# Substitutions in a minibinder against a DUF3293 domain-containing protein

The target was a DUF3293 domain-containing protein from an Opitutae bacterium, and the binder was an 89-residue minibinder.

Target sequence: MTLSPSPSRRGAFFFYADALAKTSMNPAYFETVFLVDPKFVGHPPERFAVITAHNPKDQLLDENENRRLLEKLEESLLDSDKSFFPVTGSSPDGTHKEAGFGISCTLREALCIGMGFNQNAIYWIERENLQVIECSSGKAQDLGSWKDRLRT

Starting binder: MSEEERERERRREEFKEKGRRLRRAFYRLLGRLERGDESALEPLREILEFFARVAAESDDPEIAEDAAFKLMQADAYVRVLLAEIAARR

Here is the predicted structure of the unmutated complex.
Amino acid sequence: MTLSPSPSRRGAFFFYADALAKTSMNPAYFETVFLVDPKFVGHPPERFAVITAHNPKDQLLDENENRRLLEKLEESLLDSDKSFFPVTGSSPDGTHKEAGFGISCTLREALCIGMGFNQNAIYWIERENLQVIECSSGKAQDLGSWKDRLRT
Amino acid sequence: MSEEERERERRREEFKEKGRRLRRAFYRLLGRLERGDESALEPLREILEFFARVAAESDDPEIAEDAAFKLMQADAYVRVLLAEIAARR
């Protein structure tokens, strides 16, 4: 359970999930859709991650702090010569958004990046198959097709 | 802008530039270690120690915070890679 409510109706969903008490992953991760500028959609990398620096450990931060963290993520990607493109994760109703990047990398690199920015989870896409992966454990949940989660 | 503000900005830019160079070297050294070149360990340790020293010693909070952040990221990479190497043995 986080110290603050989820940024949208996910807070109510959190209370139901908390009755089960055993899950480490926020259920909202399973519902995320991805906002991507159409110019980046046509030929996605065969393997990539979607990672944000927003709201580390699922603690809501103000917009300025989240922008600063996202800038540090971008700097890290440039310093490691990663190929990346903007991706925003969003609740299905659009009320909560977290800017991030789609990053061509290995799964190990993706987990290291997520851990380095205190993210509880990252998204991993391999040949259209979308997973959400818990950084601390490597546990993965299949979420189906990446294309079905894209919004432009 | 005061002379103190100009000097602070110069130190921040110098740190950014050095930090960038060290991070690029860090990723190359990680690649060497992944391929089994254990001579990469000492230079990797030196890079981590540099960021740790800056984080602990800098009187500029922005520089100290940035060094700590870079250290945390670099440490995550090294810990994961070393665990994988140990598991192969």

The site was largely helical, comprising a polar stretch of the target from Arg68 to Ser80 and a partly hydrophobic one from Arg108 to Asn118. All structures and outcomes were computed, and none was confirmed by experiment.

## Trial 1: R23T

R23T was predicted to weaken binding greatly. Arg23, in binder helix 1, had formed salt bridges with target Glu75 and Asp79 and rested against Ser76. The variant had no reliable pose, probably because short, neutral threonine could not replace those bridges. The starting binder remained the working design.

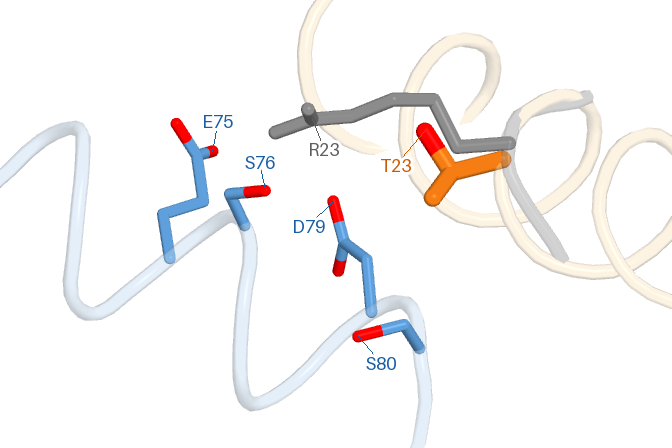
R23T overlaid on the earlier pose, with the old side chain gray, the new one orange and target Glu75, Ser76, Asp79 and Ser80 blue. Dashes in these pictures mark polar contacts in a single prediction; the text goes by what most predictions agree on, which may be fewer bonds.

## Trial 2: R24E

The binder was altered by R24E, and its modelled grip loosened sharply. Arg24 in helix 1 had paired with target Asp81, whereas the variant could not be placed with confidence. Glutamate may have been repelled by the nearby target aspartates, and it was discarded.

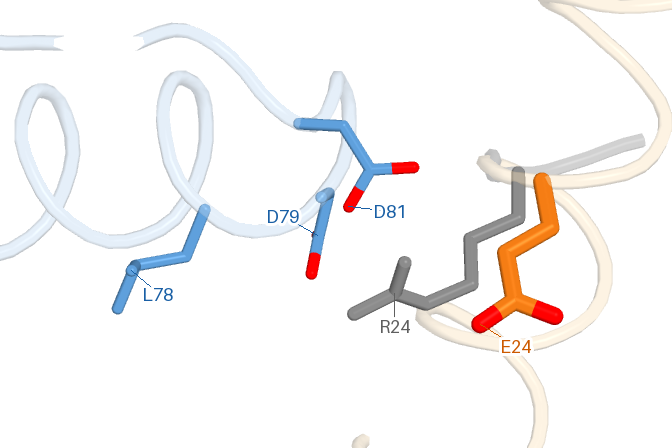
R24E overlaid on the earlier pose, near target Leu78, Asp79 and Asp81.

## Trial 3: R24Q

For R24Q, the prediction was essentially unchanged binding. Glutamine gave up the bridge to target Asp81 and only grazed Asp79. The bridge thus appeared dispensable, suggesting that glutamate had suffered from its negative charge. Arg24 was retained.

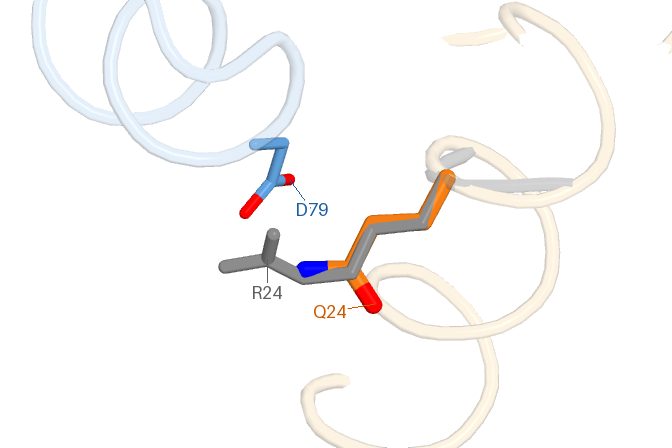
R24Q near target Asp79, with the old binder overlaid on the new pose.

## Trial 4: E34I

Binding was evaluated for E34I, which hurt it in the prediction. Glu34 in helix 1 had formed a salt bridge with target Arg108, which isoleucine hardly reached. A hydrocarbon side chain seemed a poor exchange for the charge pair, so Glu34 stayed.

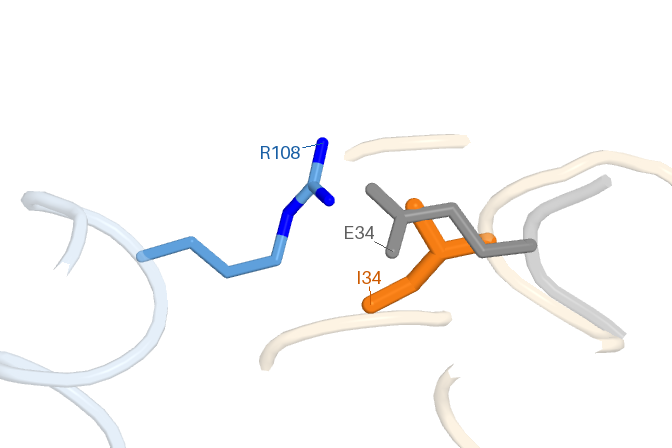
E34I beside target Arg108.

## Trial 5: E84Q

The E84Q variant was expected to bind far less tightly than the working design. Glu84 in helix 3 had also bridged to target Arg108, and no dependable pose emerged without it. Glutamine is similar in size but neutral, which pointed to the charge as the important feature. Glu84 was kept.

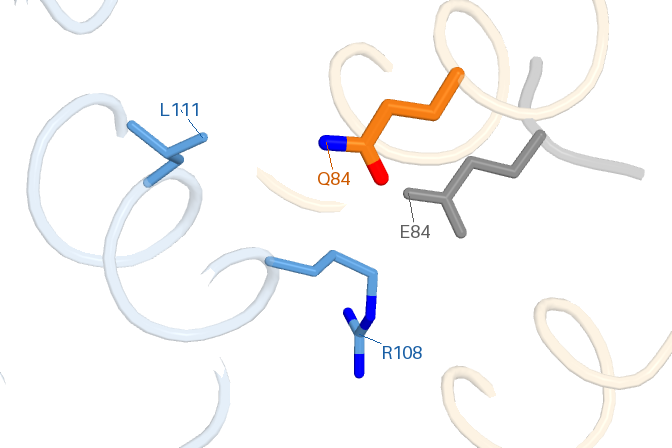
E84Q near target Arg108 and Leu111.

## Trial 6: D66W

D66W markedly weakened predicted binding and was dropped. Asp66 in helix 3 had paired with target Lys72 while lying near the like-charged Glu75. Tryptophan left the pose uncertain, so the lost bridge, the added bulk or both probably outweighed any relief of repulsion.

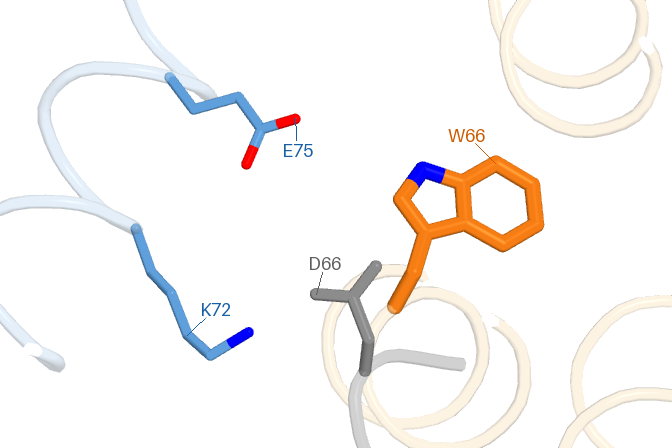
D66W near target Lys72 and Glu75.

## Trial 7: E65T

With E65T, the binder's computed grip became much looser. Binder Glu65 in helix 3 had bridged to target Arg68, despite sitting close to the target's own Glu65. The threonine variant found no convincing pose, perhaps for want of that bridge, and was set aside.

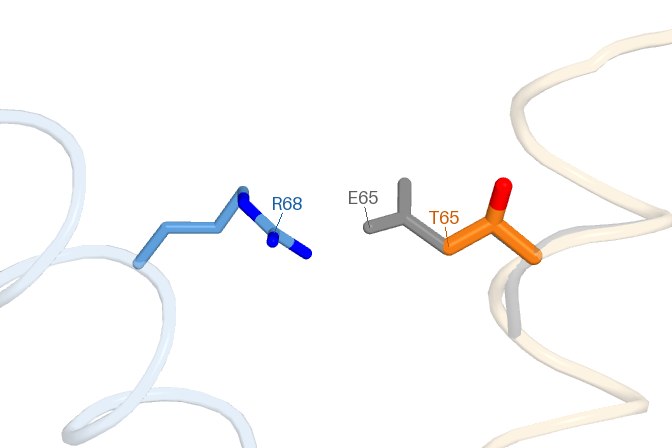
E65T overlaid on the earlier pose, near target Arg68.

## Trial 8: R20H

For R20H, the prediction was enhanced binding. Arg20 in helix 1 had simply leaned on target Asp79. Histidine lay against both Glu75 and Asp79 and hydrogen-bonded to the latter. The compact polar ring apparently fitted well enough to offset a lost salt bridge between binder Lys70 and target Glu75. This variant became the working design.

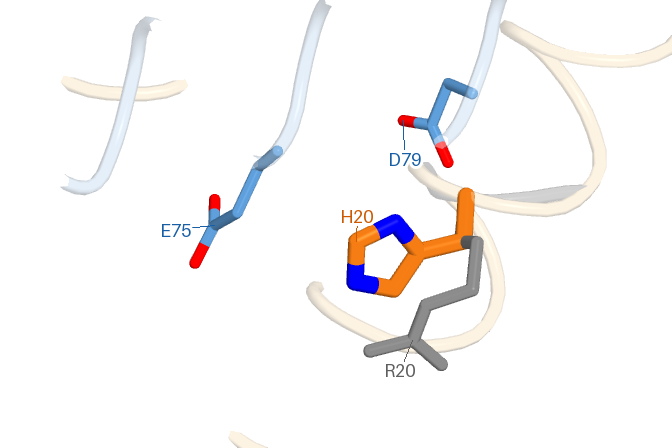
R20H near target Glu75 and Asp79, with the old binder overlaid on the new pose.

## Trial 9: R23T

R23T was evaluated with His20 in place and severely hurt predicted binding. Arg23 had provided a hydrogen bond to target Ser76 and a salt bridge to Asp79, while threonine kept only packing against Asp79. The pose shifted and binder Val78 met target Leu3, apparently without compensating. Arg23 was retained.

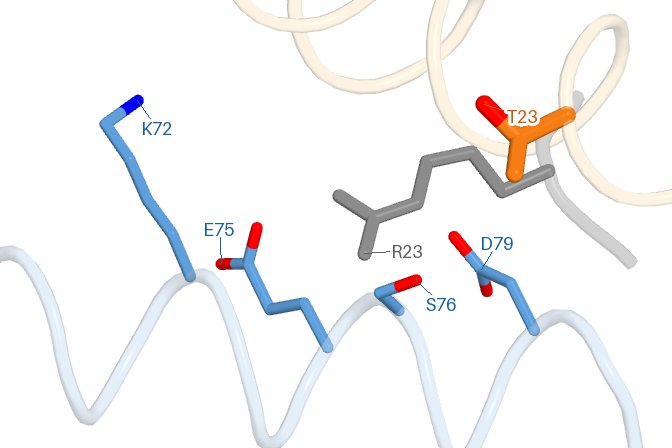
R23T near target Lys72, Glu75, Ser76 and Asp79.

## Trial 10: Y77H

The Y77H variant was expected to bind more tightly than the working design and was carried forward. Tyr77 in helix 3 had contacted target Glu109 and Cys112, whereas histidine touched only Cys112. The pose shifted, and the binder's Glu65 no longer lay near the target's. The smaller ring may have allowed better seating, although the contacts alone did not establish this.

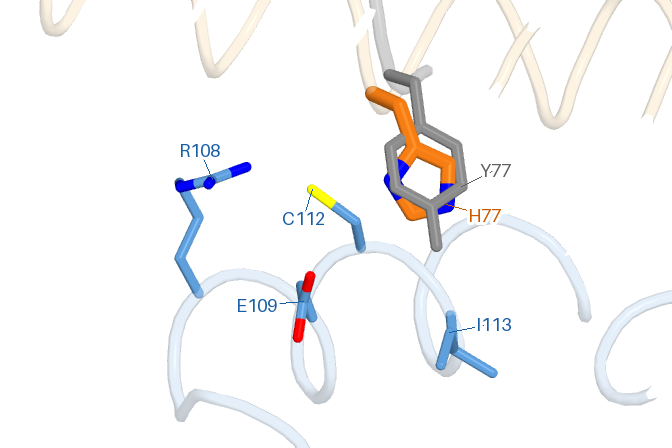
Y77H near target Arg108, Glu109, Cys112 and Ile113.

## Trial 11: R23T

R23T greatly weakened modelled binding in the R20H/Y77H design. Threonine still touched target Asp79 but lost arginine's salt bridge to it and the contact with Ser76. In the shifted pose, binder Gln73 hydrogen-bonded to the backbone of target Ile113, and binder Ala76 met target Cys112. These gains seemed unable to replace the bridge, and Arg23 stayed.

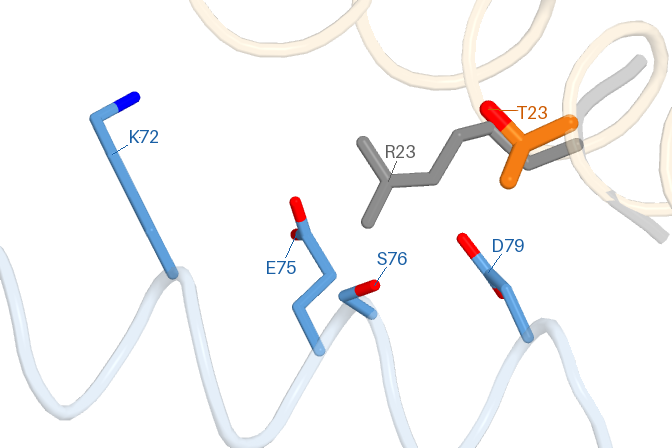
R23T beside target Lys72, Glu75, Ser76 and Asp79.

## Trial 12: Y27H

The binder was altered by Y27H, which loosened its predicted grip considerably. Tyr27 in helix 1 had covered target Asp79 and Ser80, but histidine reached only Ser80, and the pose moved. The larger ring was probably needed to span this surface and was kept.

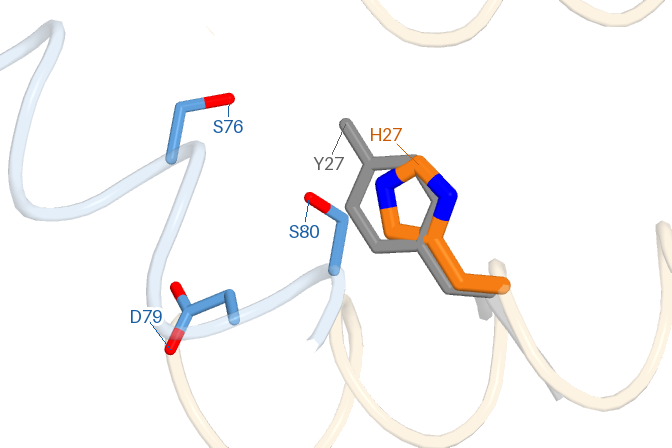
Y27H near target Ser76, Asp79 and Ser80.

## Trial 13: A76R

For A76R, the computed effect on binding was negligible. Ala76 in helix 3 had only brushed target Cys112, while arginine lay against Met115. The pose shifted, bringing binder Glu34 near the like-charged target Glu109, which may have cancelled any benefit. The substitution was not adopted.

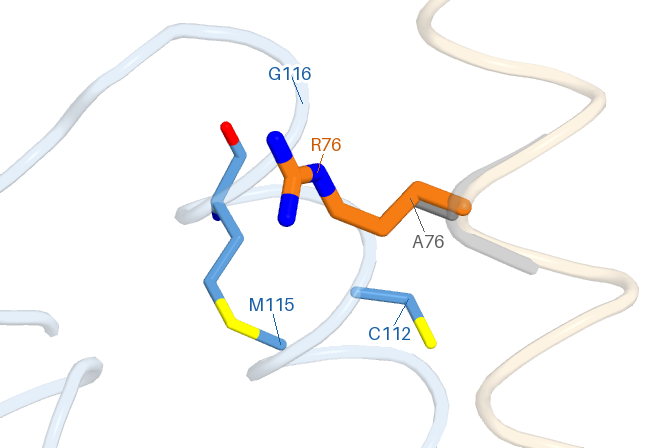
A76R near target Cys112, Met115 and Gly116, with the old binder overlaid on the new pose.

## Trial 14: A76I

Binding was evaluated for A76I, which helped it greatly in the prediction. Unlike alanine, isoleucine packed against both target Cys112 and Met115. As the pose adjusted, binder Gln73 hydrogen-bonded to the backbone of target Gly116, and binder Leu81 met target Arg108. Given the arginine result, hydrophobic fit probably mattered more than added size. A76I joined the working design.

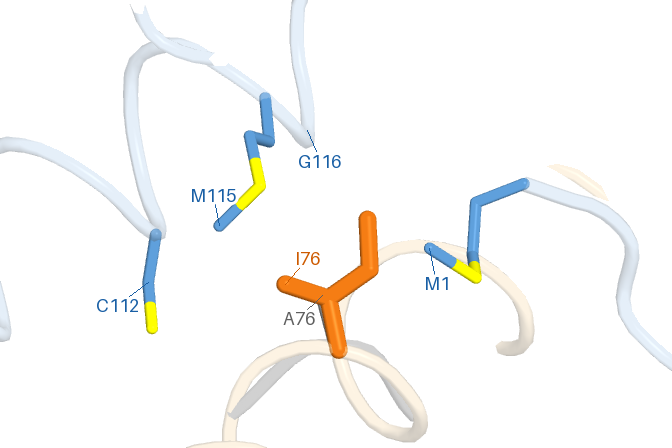
A76I near target Met1, Cys112, Met115 and Gly116.

## Trial 15: R79K

The R79K variant was expected to bind about as tightly as the working design. Neither side chain at this helix 3 position made a stable target contact, and the charge was conserved, which likely explained the indifference. Arg79 was left in the binder.

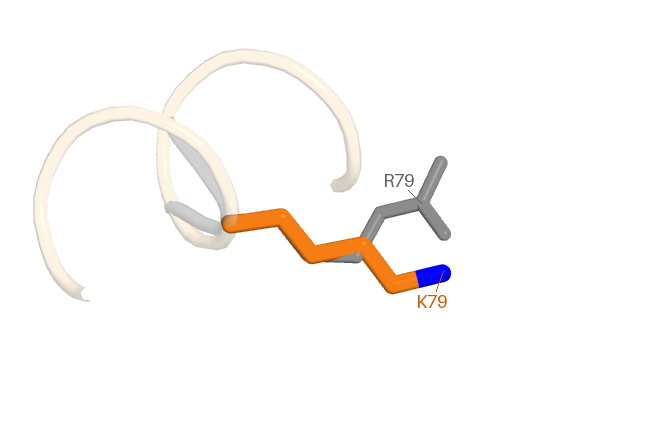
R79K with the old binder overlaid on the new pose and no target residue close enough to draw.

## Final design and interface preferences

The best design carried R20H/A76I/Y77H. It had a confidently modelled interface and was predicted to bind far better than the starting binder.

Final binder: MSEEERERERRREEFKEKGHRLRRAFYRLLGRLERGDESALEPLREILEFFARVAAESDDPEIAEDAAFKLMQADIHVRVLLAEIAARR

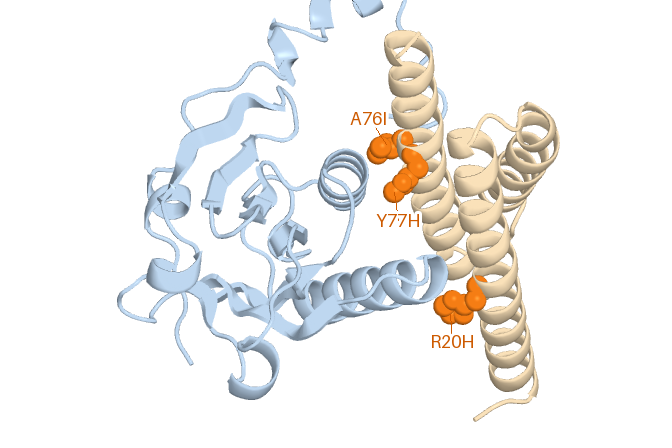
The final complex, with the target pale blue, the binder pale orange and the substituted side chains as orange spheres.

Against the target's Glu75–Ser80 stretch, the predictions favored histidine at binder position 20, arginine at 23 and tyrosine at 27. Position 24 tolerated arginine or glutamine. They also favored acids at binder positions 34 and 84, facing target Arg108, and at 66, facing target Lys72. Binder Glu65 was preferred to threonine when tested, although it was absent from the final interface.

Around target Cys112 and Met115, the predictions favored hydrophobic isoleucine at binder position 76 and compact histidine at 77. Binder Phe69, Met72, Gln73, Val80 and Leu81 extended the packing, and Lys16 paired with target Glu75, but none of these was varied. The changes to avoid, by these predictions, were negative charge at binder position 24, shorter side chains at 23 or 27, and neutral replacements for the acids facing the target's basic residues.